# Minibinder mutations at a hydrophobic patch on a barstar family protein

A lone arginine supplies the only charged side chain in a patch otherwise made largely of phenylalanines, leucines and small residues. The patch belongs to the target, a barstar family protein from Streptomycetaceae, and faces a 63-residue helical minibinder. All structures and outcomes here are computational predictions, not laboratory measurements.

Target sequence: MTAEVLPVELLLRNLKFRPSMFFLDGSFAQYVAFFSGFGVSSEAAEVPFLDGFAEWIAAHARSGHNLTWPTLVLRSIWPEWNGSVSDWSKLDSISDKHAVRVLFELLAAFKGIDPGVLGLATDGTP

Starting binder: SEEKEFAREVFKEALKAVKSGEIKTEEDLERFMKDVAKKAKKKGEDVPSFVFGFVYLIFLASQ

Predicted structure:
Amino acid sequence: MTAEVLPVELLLRNLKFRPSMFFLDGSFAQYVAFFSGFGVSSEAAEVPFLDGFAEWIAAHARSGHNLTWPTLVLRSIWPEWNGSVSDWSKLDSISDKHAVRVLFELLAAFKGIDPGVLGLATDGTP
Amino acid sequence: SEEKEFAREVFKEALKAVKSGEIKTEEDLERFMKDVAKKAKKKGEDVPSFVFGFVYLIFLASQ
Repeated sequence: MTAEVLPVELLLRNLKFRPSMFFLDGSFAQYVAFFSGFGVSSEAAEVPFLDGFAEWIAAHARSGHNLTWPTLVLRSIWPEWNGSVSDWSKLDSISDKHAVRVLFELLAAFKGIDPGVLGLATDGTP
Repeated sequence: SEEKEFAREVFKEALKAVKSGEIKTEEDLERFMKDVAKKAKKKGEDVPSFVFGFVYLIFLASQ
């Protein structure tokens, strides 16, 4: 019980706190590119990581459309979001950090990981 | 595609290096990933970031 079965917590923790280790700048757009490629390639490596993530978000966001998971993440913050991929790369710094935080909150919930491992506040406790 | 073939070659090299003990620590892994990025950059190419995510998972699975 004390050991993690798959080191998914370590991967997500390092992605969030040390993005440069993966040649990422910590922006929402770069995380989107990472997880999108990672999800597609996990089938070839037989290491499912994001299987069902988009469907899971859609079920909880009540969208029900053929929306991609990055759009669903953004709509969880801005319900009327309808921007394109190029608009993701132009989010201002505050909005970008908010989108990244929500992305990792959704990933933690989807994977059953304690948000505290990723430095995310669950209820405002210090 | 060329991107998938490149990725598979990198994964094979990473797995071999982990199995042989050439990559034992995170420092070894970071050096490996930097070398891959440098070789691609010399050819005028950027390595897709998901490749390094898979390399990291290969390393973690060996722990």

In the starting model, binder helix 3 lies across the patch, while helix 2 meets target Arg18, Met21 and Phe23. Each step mutates the baseline, the best design so far, and is compared with it. Mutations always refer to the binder.

## 1. G53E

G53E is expected to hurt binding. Binder Gly53, in helix 3, only grazes target Phe22 and Phe34, and with glutamate there the complex cannot be modelled with confidence. A charged side chain probably finds neither room nor polar partners between these rings. The glycine stays.

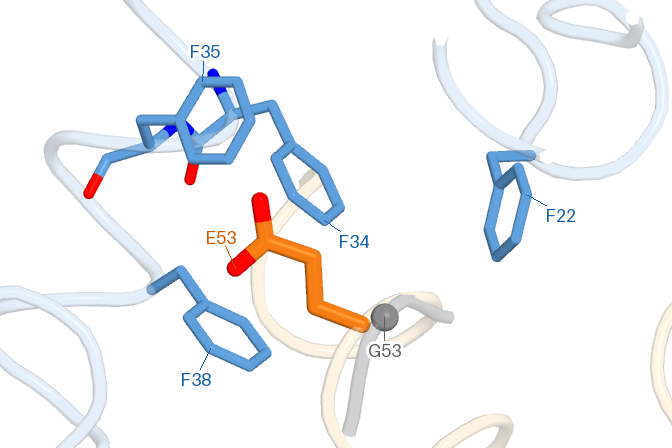
G53E laid onto the earlier design's pose near target Phe22, Phe34 and Phe38, with the old side chain gray, the new one orange and target residues blue. Each close-up shows one of several predicted models, with close polar atoms joined by dashes; the text follows the consensus of the predictions, so the two can differ.

## 2. F54W

With F54W, predicted affinity is essentially unchanged. In binder helix 3, Phe54 rests against target Phe38, Ser41, Ser42 and Ala45. Tryptophan keeps Phe38 and Ser42 and forms a hydrogen bond to Ser41, but loses Ala45. The gain and loss may cancel, and the baseline keeps phenylalanine.

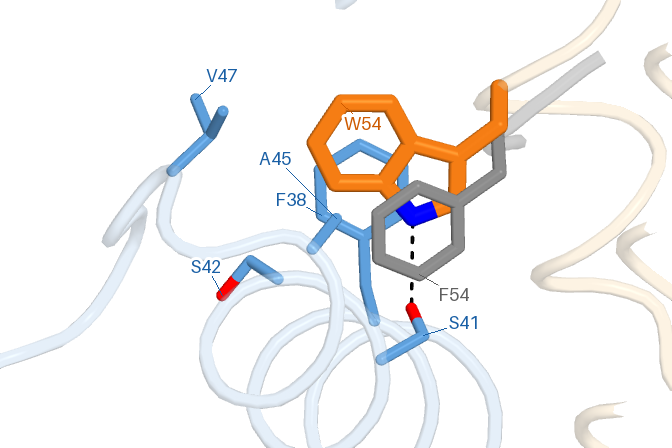
F54W beside target Phe38, Ser41, Ser42 and Ala45.

## 3. G53I and F54R

Together, G53I and F54R are computed to be unfavorable. No reliable pose emerges, and neither is kept. Isoleucine adds branched bulk next to target Phe22 and Phe34, while arginine replaces the ring on target Phe38 with a flexible, charged chain. Either could be responsible.

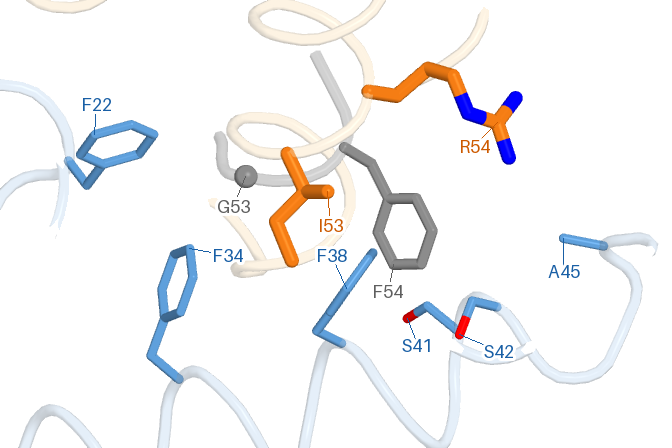
G53I and F54R with target Phe22, Phe34, Phe38, Ser41 and Ser42.

## 4. Y56F

Y56F increases predicted affinity. Binder Tyr56, in helix 3, packs against target Leu11, Met21 and Phe22 and hydrogen-bonds to Asn14. Phenylalanine gives up that bond but retains the packing and extends it to Leu10 and Asn14. This mostly hydrophobic pocket appears to suit a plain ring better than one carrying a hydroxyl. Y56F enters the baseline.

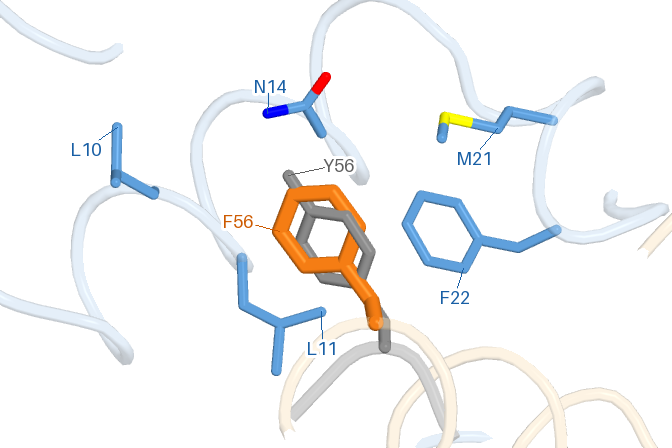
Y56F among target Leu10, Leu11, Asn14, Met21 and Phe22.

## 5. F52N

After F52N, predicted affinity decreases sharply. Binder Phe52, in helix 3, sits against target Phe22 and Phe23 in the baseline, whereas the variant has no dependable placement on the target. Small, polar asparagine is unlikely to replace a ring in this aromatic cluster, and it is also a poor helix former. Phe52 is retained.

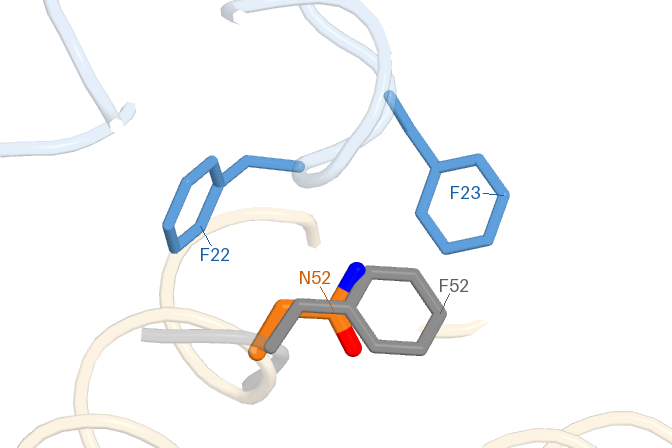
F52N next to target Phe22 and Phe23.

## 6. K4E and F56P

The pair K4E and F56P is expected to hurt binding severely. The bound arrangement becomes uncertain, and both are discarded. Binder Lys4, in helix 1, only brushes target Glu43, though reversing its charge could introduce repulsion. Proline is the likelier cause, since it removes the ring from the pocket around target Leu11 and Phe22 and tends to break helices, but the effects are not separated.

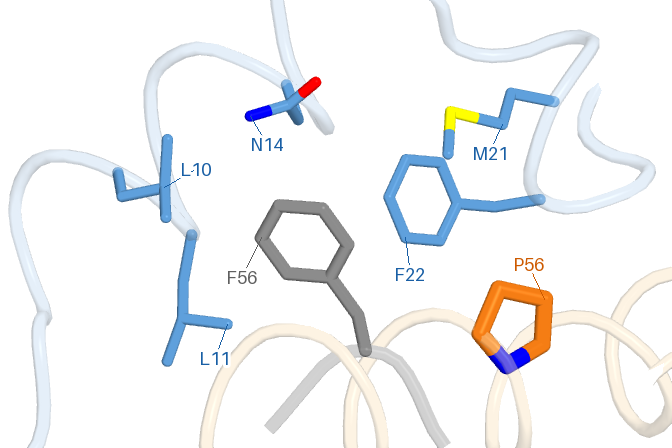
F56P at the pocket formed by target Leu10, Leu11, Asn14, Met21 and Phe22.

## 7. F50V and G53Y

Combining F50V with G53Y is computed to be strongly unfavorable. The model no longer settles on a trustworthy complex. Valine shortens the helix 3 side chain that covers target Gly37, Phe38 and Ser41. Tyrosine adds a large ring where glycine lies close to target Leu11, Phe22, Phe34 and Phe38. Lost packing, crowding or both could explain the result, and neither mutation is kept.

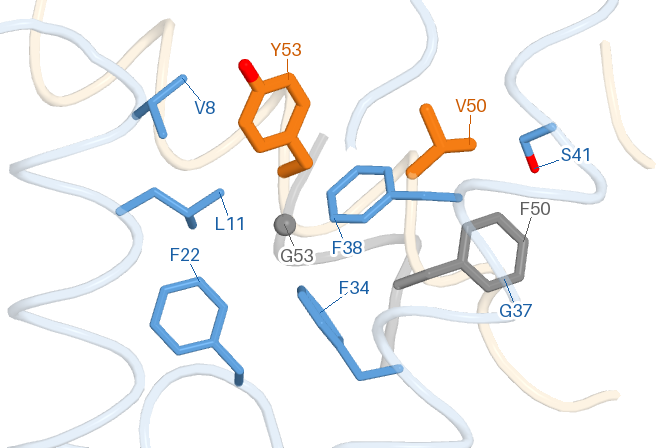
F50V and G53Y with target Leu11, Phe22, Phe34, Gly37, Phe38 and Ser41.

## 8. M33Q and F56L

With M33Q and F56L, predicted affinity decreases steeply. No pose is well supported, so the baseline stands. In binder helix 2, glutamine puts a polar amide where methionine packs against target Met21. Leucine keeps position 56 hydrophobic but lacks the broad ring that reaches from target Leu10 to Phe22. The loss cannot be assigned to one mutation.

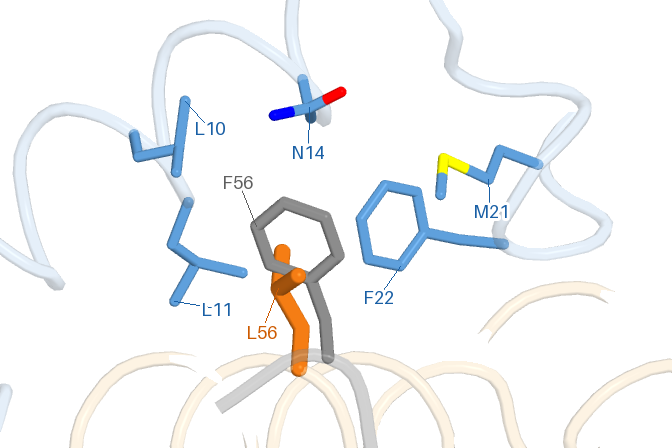
F56L facing target Leu10, Leu11, Asn14, Met21 and Phe22.

## 9. F50M

F50M is expected to hurt binding greatly. Binder Phe50 lies over target Gly37, Phe38 and Ser41, and its replacement leaves the docking in doubt. A glycine in a helix exposes a flat stretch of backbone, which a rigid ring can probably cover better than a flexible chain. Hydrophobicity alone seems insufficient, and methionine is dropped.

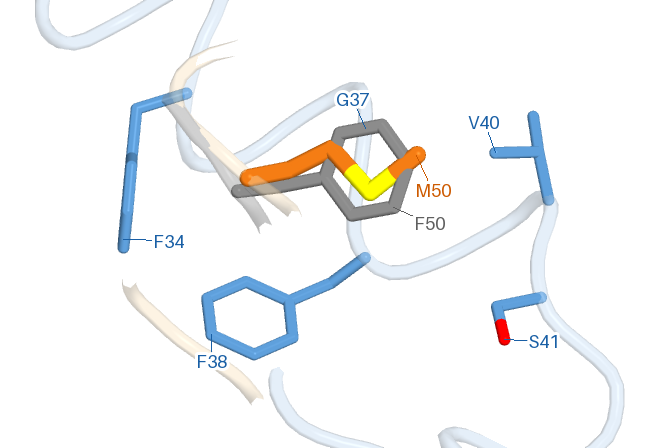
F50M near target Phe34, Gly37, Phe38 and Ser41.

## 10. D35E

D35E makes no appreciable difference to predicted affinity. Neither acidic side chain at this helix 2 position maintains contact with the target, so adding a methylene group has little to act on. The baseline keeps aspartate.

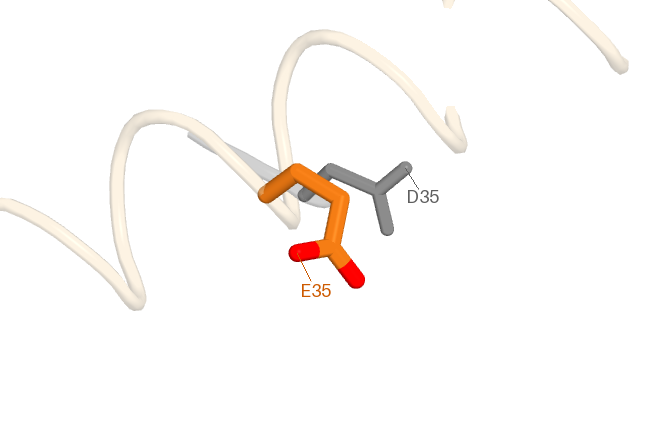
D35E, with no target residue close enough to be drawn.

## 11. F50Q

F50Q is computed to be unfavorable. The ring over target Gly37, Phe38 and Ser41 is again removed, and the resulting pose is unreliable. Like methionine, glutamine offers no aromatic face, and its amide is poorly suited to Phe38. The contacts do not explain why the penalty is smaller than for methionine. The mutation is set aside.

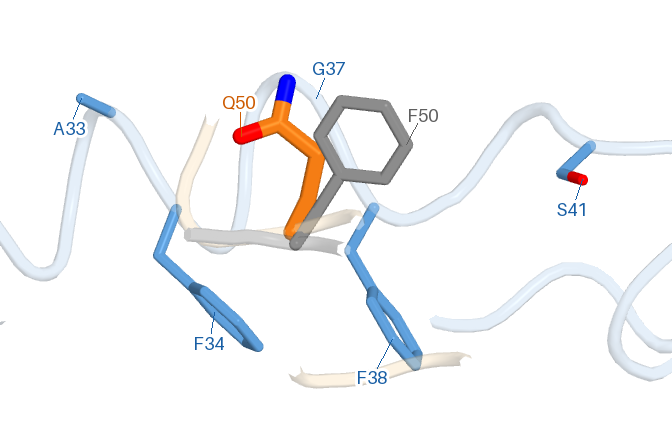
F50Q near target Phe34, Gly37, Phe38 and Ser41.

## 12. F50W

F50W brings a large increase in predicted affinity. Tryptophan packs against the same target residues as phenylalanine: Gly37, Phe38 and Ser41. With no new partner, the gain plausibly comes from the wider indole covering this surface more fully. A need for a broad, flat ring also fits the losses in the methionine, glutamine and valine variants. F50W joins Y56F in the baseline.

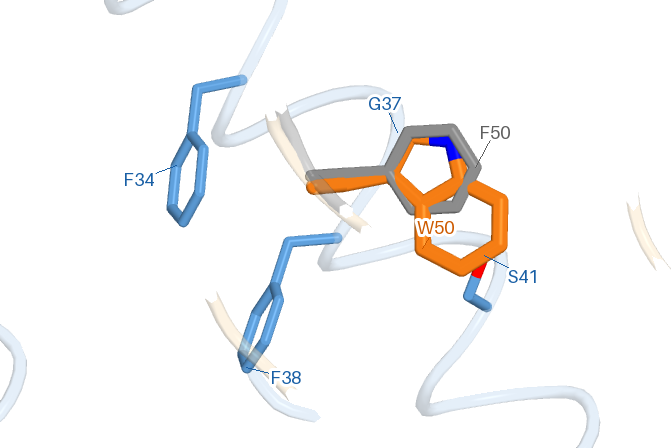
F50W against target Phe34, Gly37, Phe38 and Ser41.

## 13. R8K and M33F

When R8K and M33F are introduced together, predicted affinity decreases. In binder helix 1, Arg8 has no persistent target contact in this baseline, and lysine just grazes target Ala44. Binder Met33 now only skims target Met21 and Phe23, whereas phenylalanine packs against Met21 and Phe22.

Elsewhere, binder Phe54 gains target Ala45, but binder Phe52 loses target Phe22. The new ring may compete with Phe52 for that partner, although R8K cannot be excluded as a cause. Neither is carried forward.

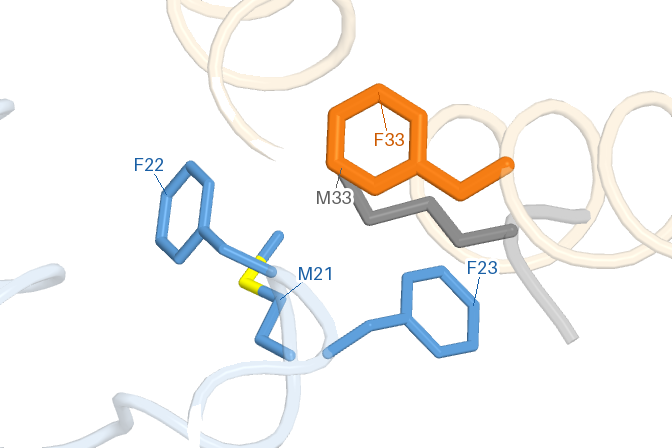
M33F beside target Met21, Phe22 and Phe23.

## 14. E26M and F54H

E26M with F54H is expected to help binding. In binder helix 2, position 26 trades a salt bridge to target Arg18 for packing against Met21, and binder Met33 also settles onto Met21. Binder Glu30 still pairs with Arg18, which may make the lost bridge affordable.

At position 54, histidine preserves packing against target Phe38, Ser41 and Ser42 and adds a hydrogen bond to Ser41. Tryptophan makes such a bond in step 2 without a predicted gain, so the bond alone may not explain the result. Both mutations enter the baseline, with their individual contributions unresolved.

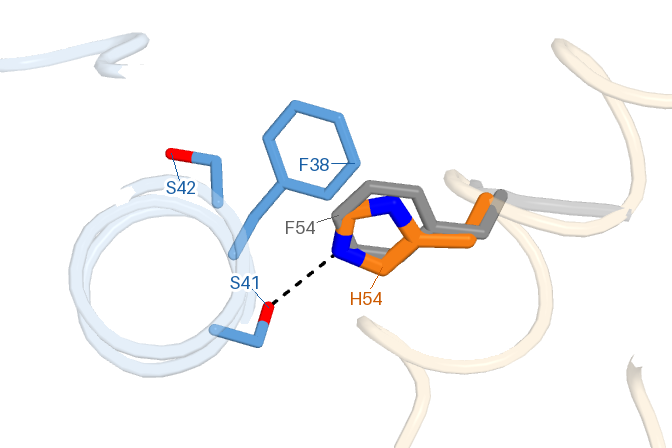
F54H alongside target Phe38, Ser41 and Ser42.

## 15. K42E and A61S

K42E and A61S leave predicted affinity about where it is. Binder position 42, in helix 2, and position 61, in helix 3, have no lasting target contact before or after. The charge reversal and added hydroxyl presumably lie too far from the target to matter, and neither is adopted.

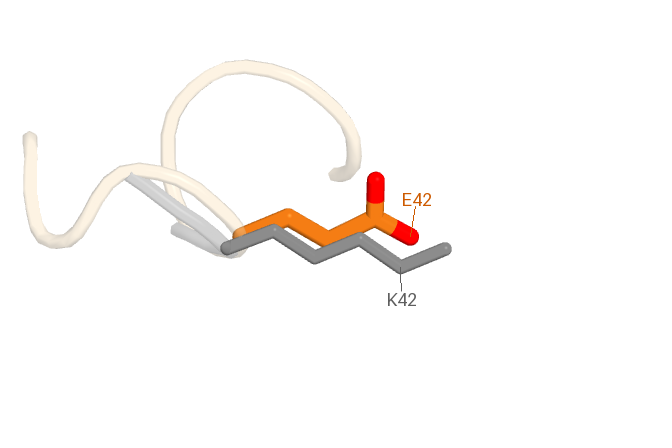
K42E, with no target residue near enough to appear.

## 16. F56H

F56H decreases predicted affinity. Histidine keeps packing against target Leu11, Asn14, Met21 and Phe22 and hydrogen-bonds to Asn14, but loses Leu10. Binder Leu60 gains target Leu11, while binder Leu29 loses target Met21. As with tyrosine, a polar ring bonds to Asn14, misses Leu10 and fares worse than phenylalanine, suggesting that nonpolar packing matters more here. Phe56 remains.

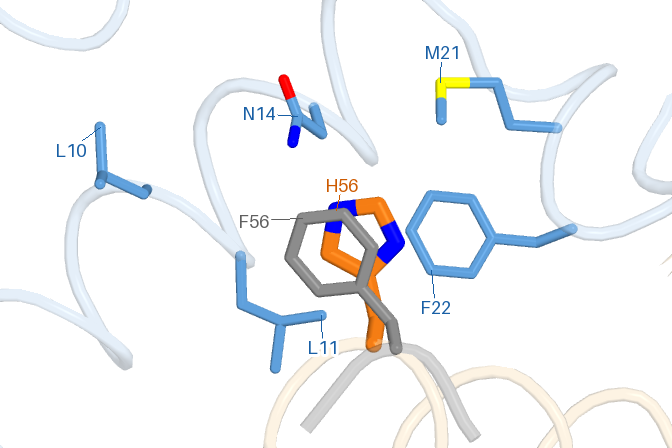
F56H among target Leu10, Leu11, Asn14, Met21 and Phe22.

## Final design

The best design is the baseline from step 14, carrying E26M, F50W, F54H and Y56F. Its interface is modelled with confidence, and its predicted affinity is far higher than that of the starting binder.

Final binder: SEEKEFAREVFKEALKAVKSGEIKTMEDLERFMKDVAKKAKKKGEDVPSWVFGHVFLIFLASQ

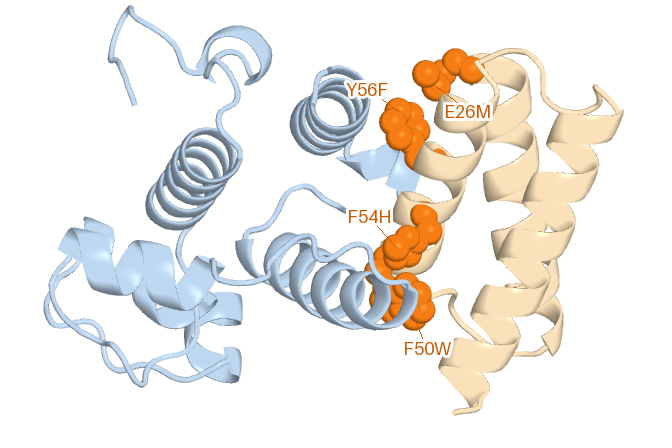
The final complex, with the target pale blue, the binder pale orange and the side chains that differ from the start as orange spheres.

## What the predictions favor

The predictions favor an aromatic face on binder helix 3. Position 50 does best with tryptophan over target Gly37, Phe38 and Ser41. Position 52 favors phenylalanine over asparagine against target Phe22 and Phe23, and position 56 prefers phenylalanine to polar rings in the pocket between target Leu10 and Phe22. Position 54 is more permissive, accommodating phenylalanine, tryptophan or histidine beside target Phe38 and the serines.

Every variant that enlarges binder Gly53 fares worse, although only glutamate is tested alone, so glycine is the best-supported choice. Binder Leu57 and Leu60, never mutated, extend the hydrophobic face toward target Pro7, Leu10 and Leu11. On helix 2, binder Met26, Leu29 and Met33 gather around target Met21, while binder Glu30 supplies a countercharge for target Arg18.

The computed results argue against non-aromatic side chains at positions 50, 52 and 56, against charge or bulk at 53, and against trading packing at 56 for a hydrogen bond to target Asn14. Extra bulk at 33 warrants caution, while the changes tried away from the interface offer no predicted benefit.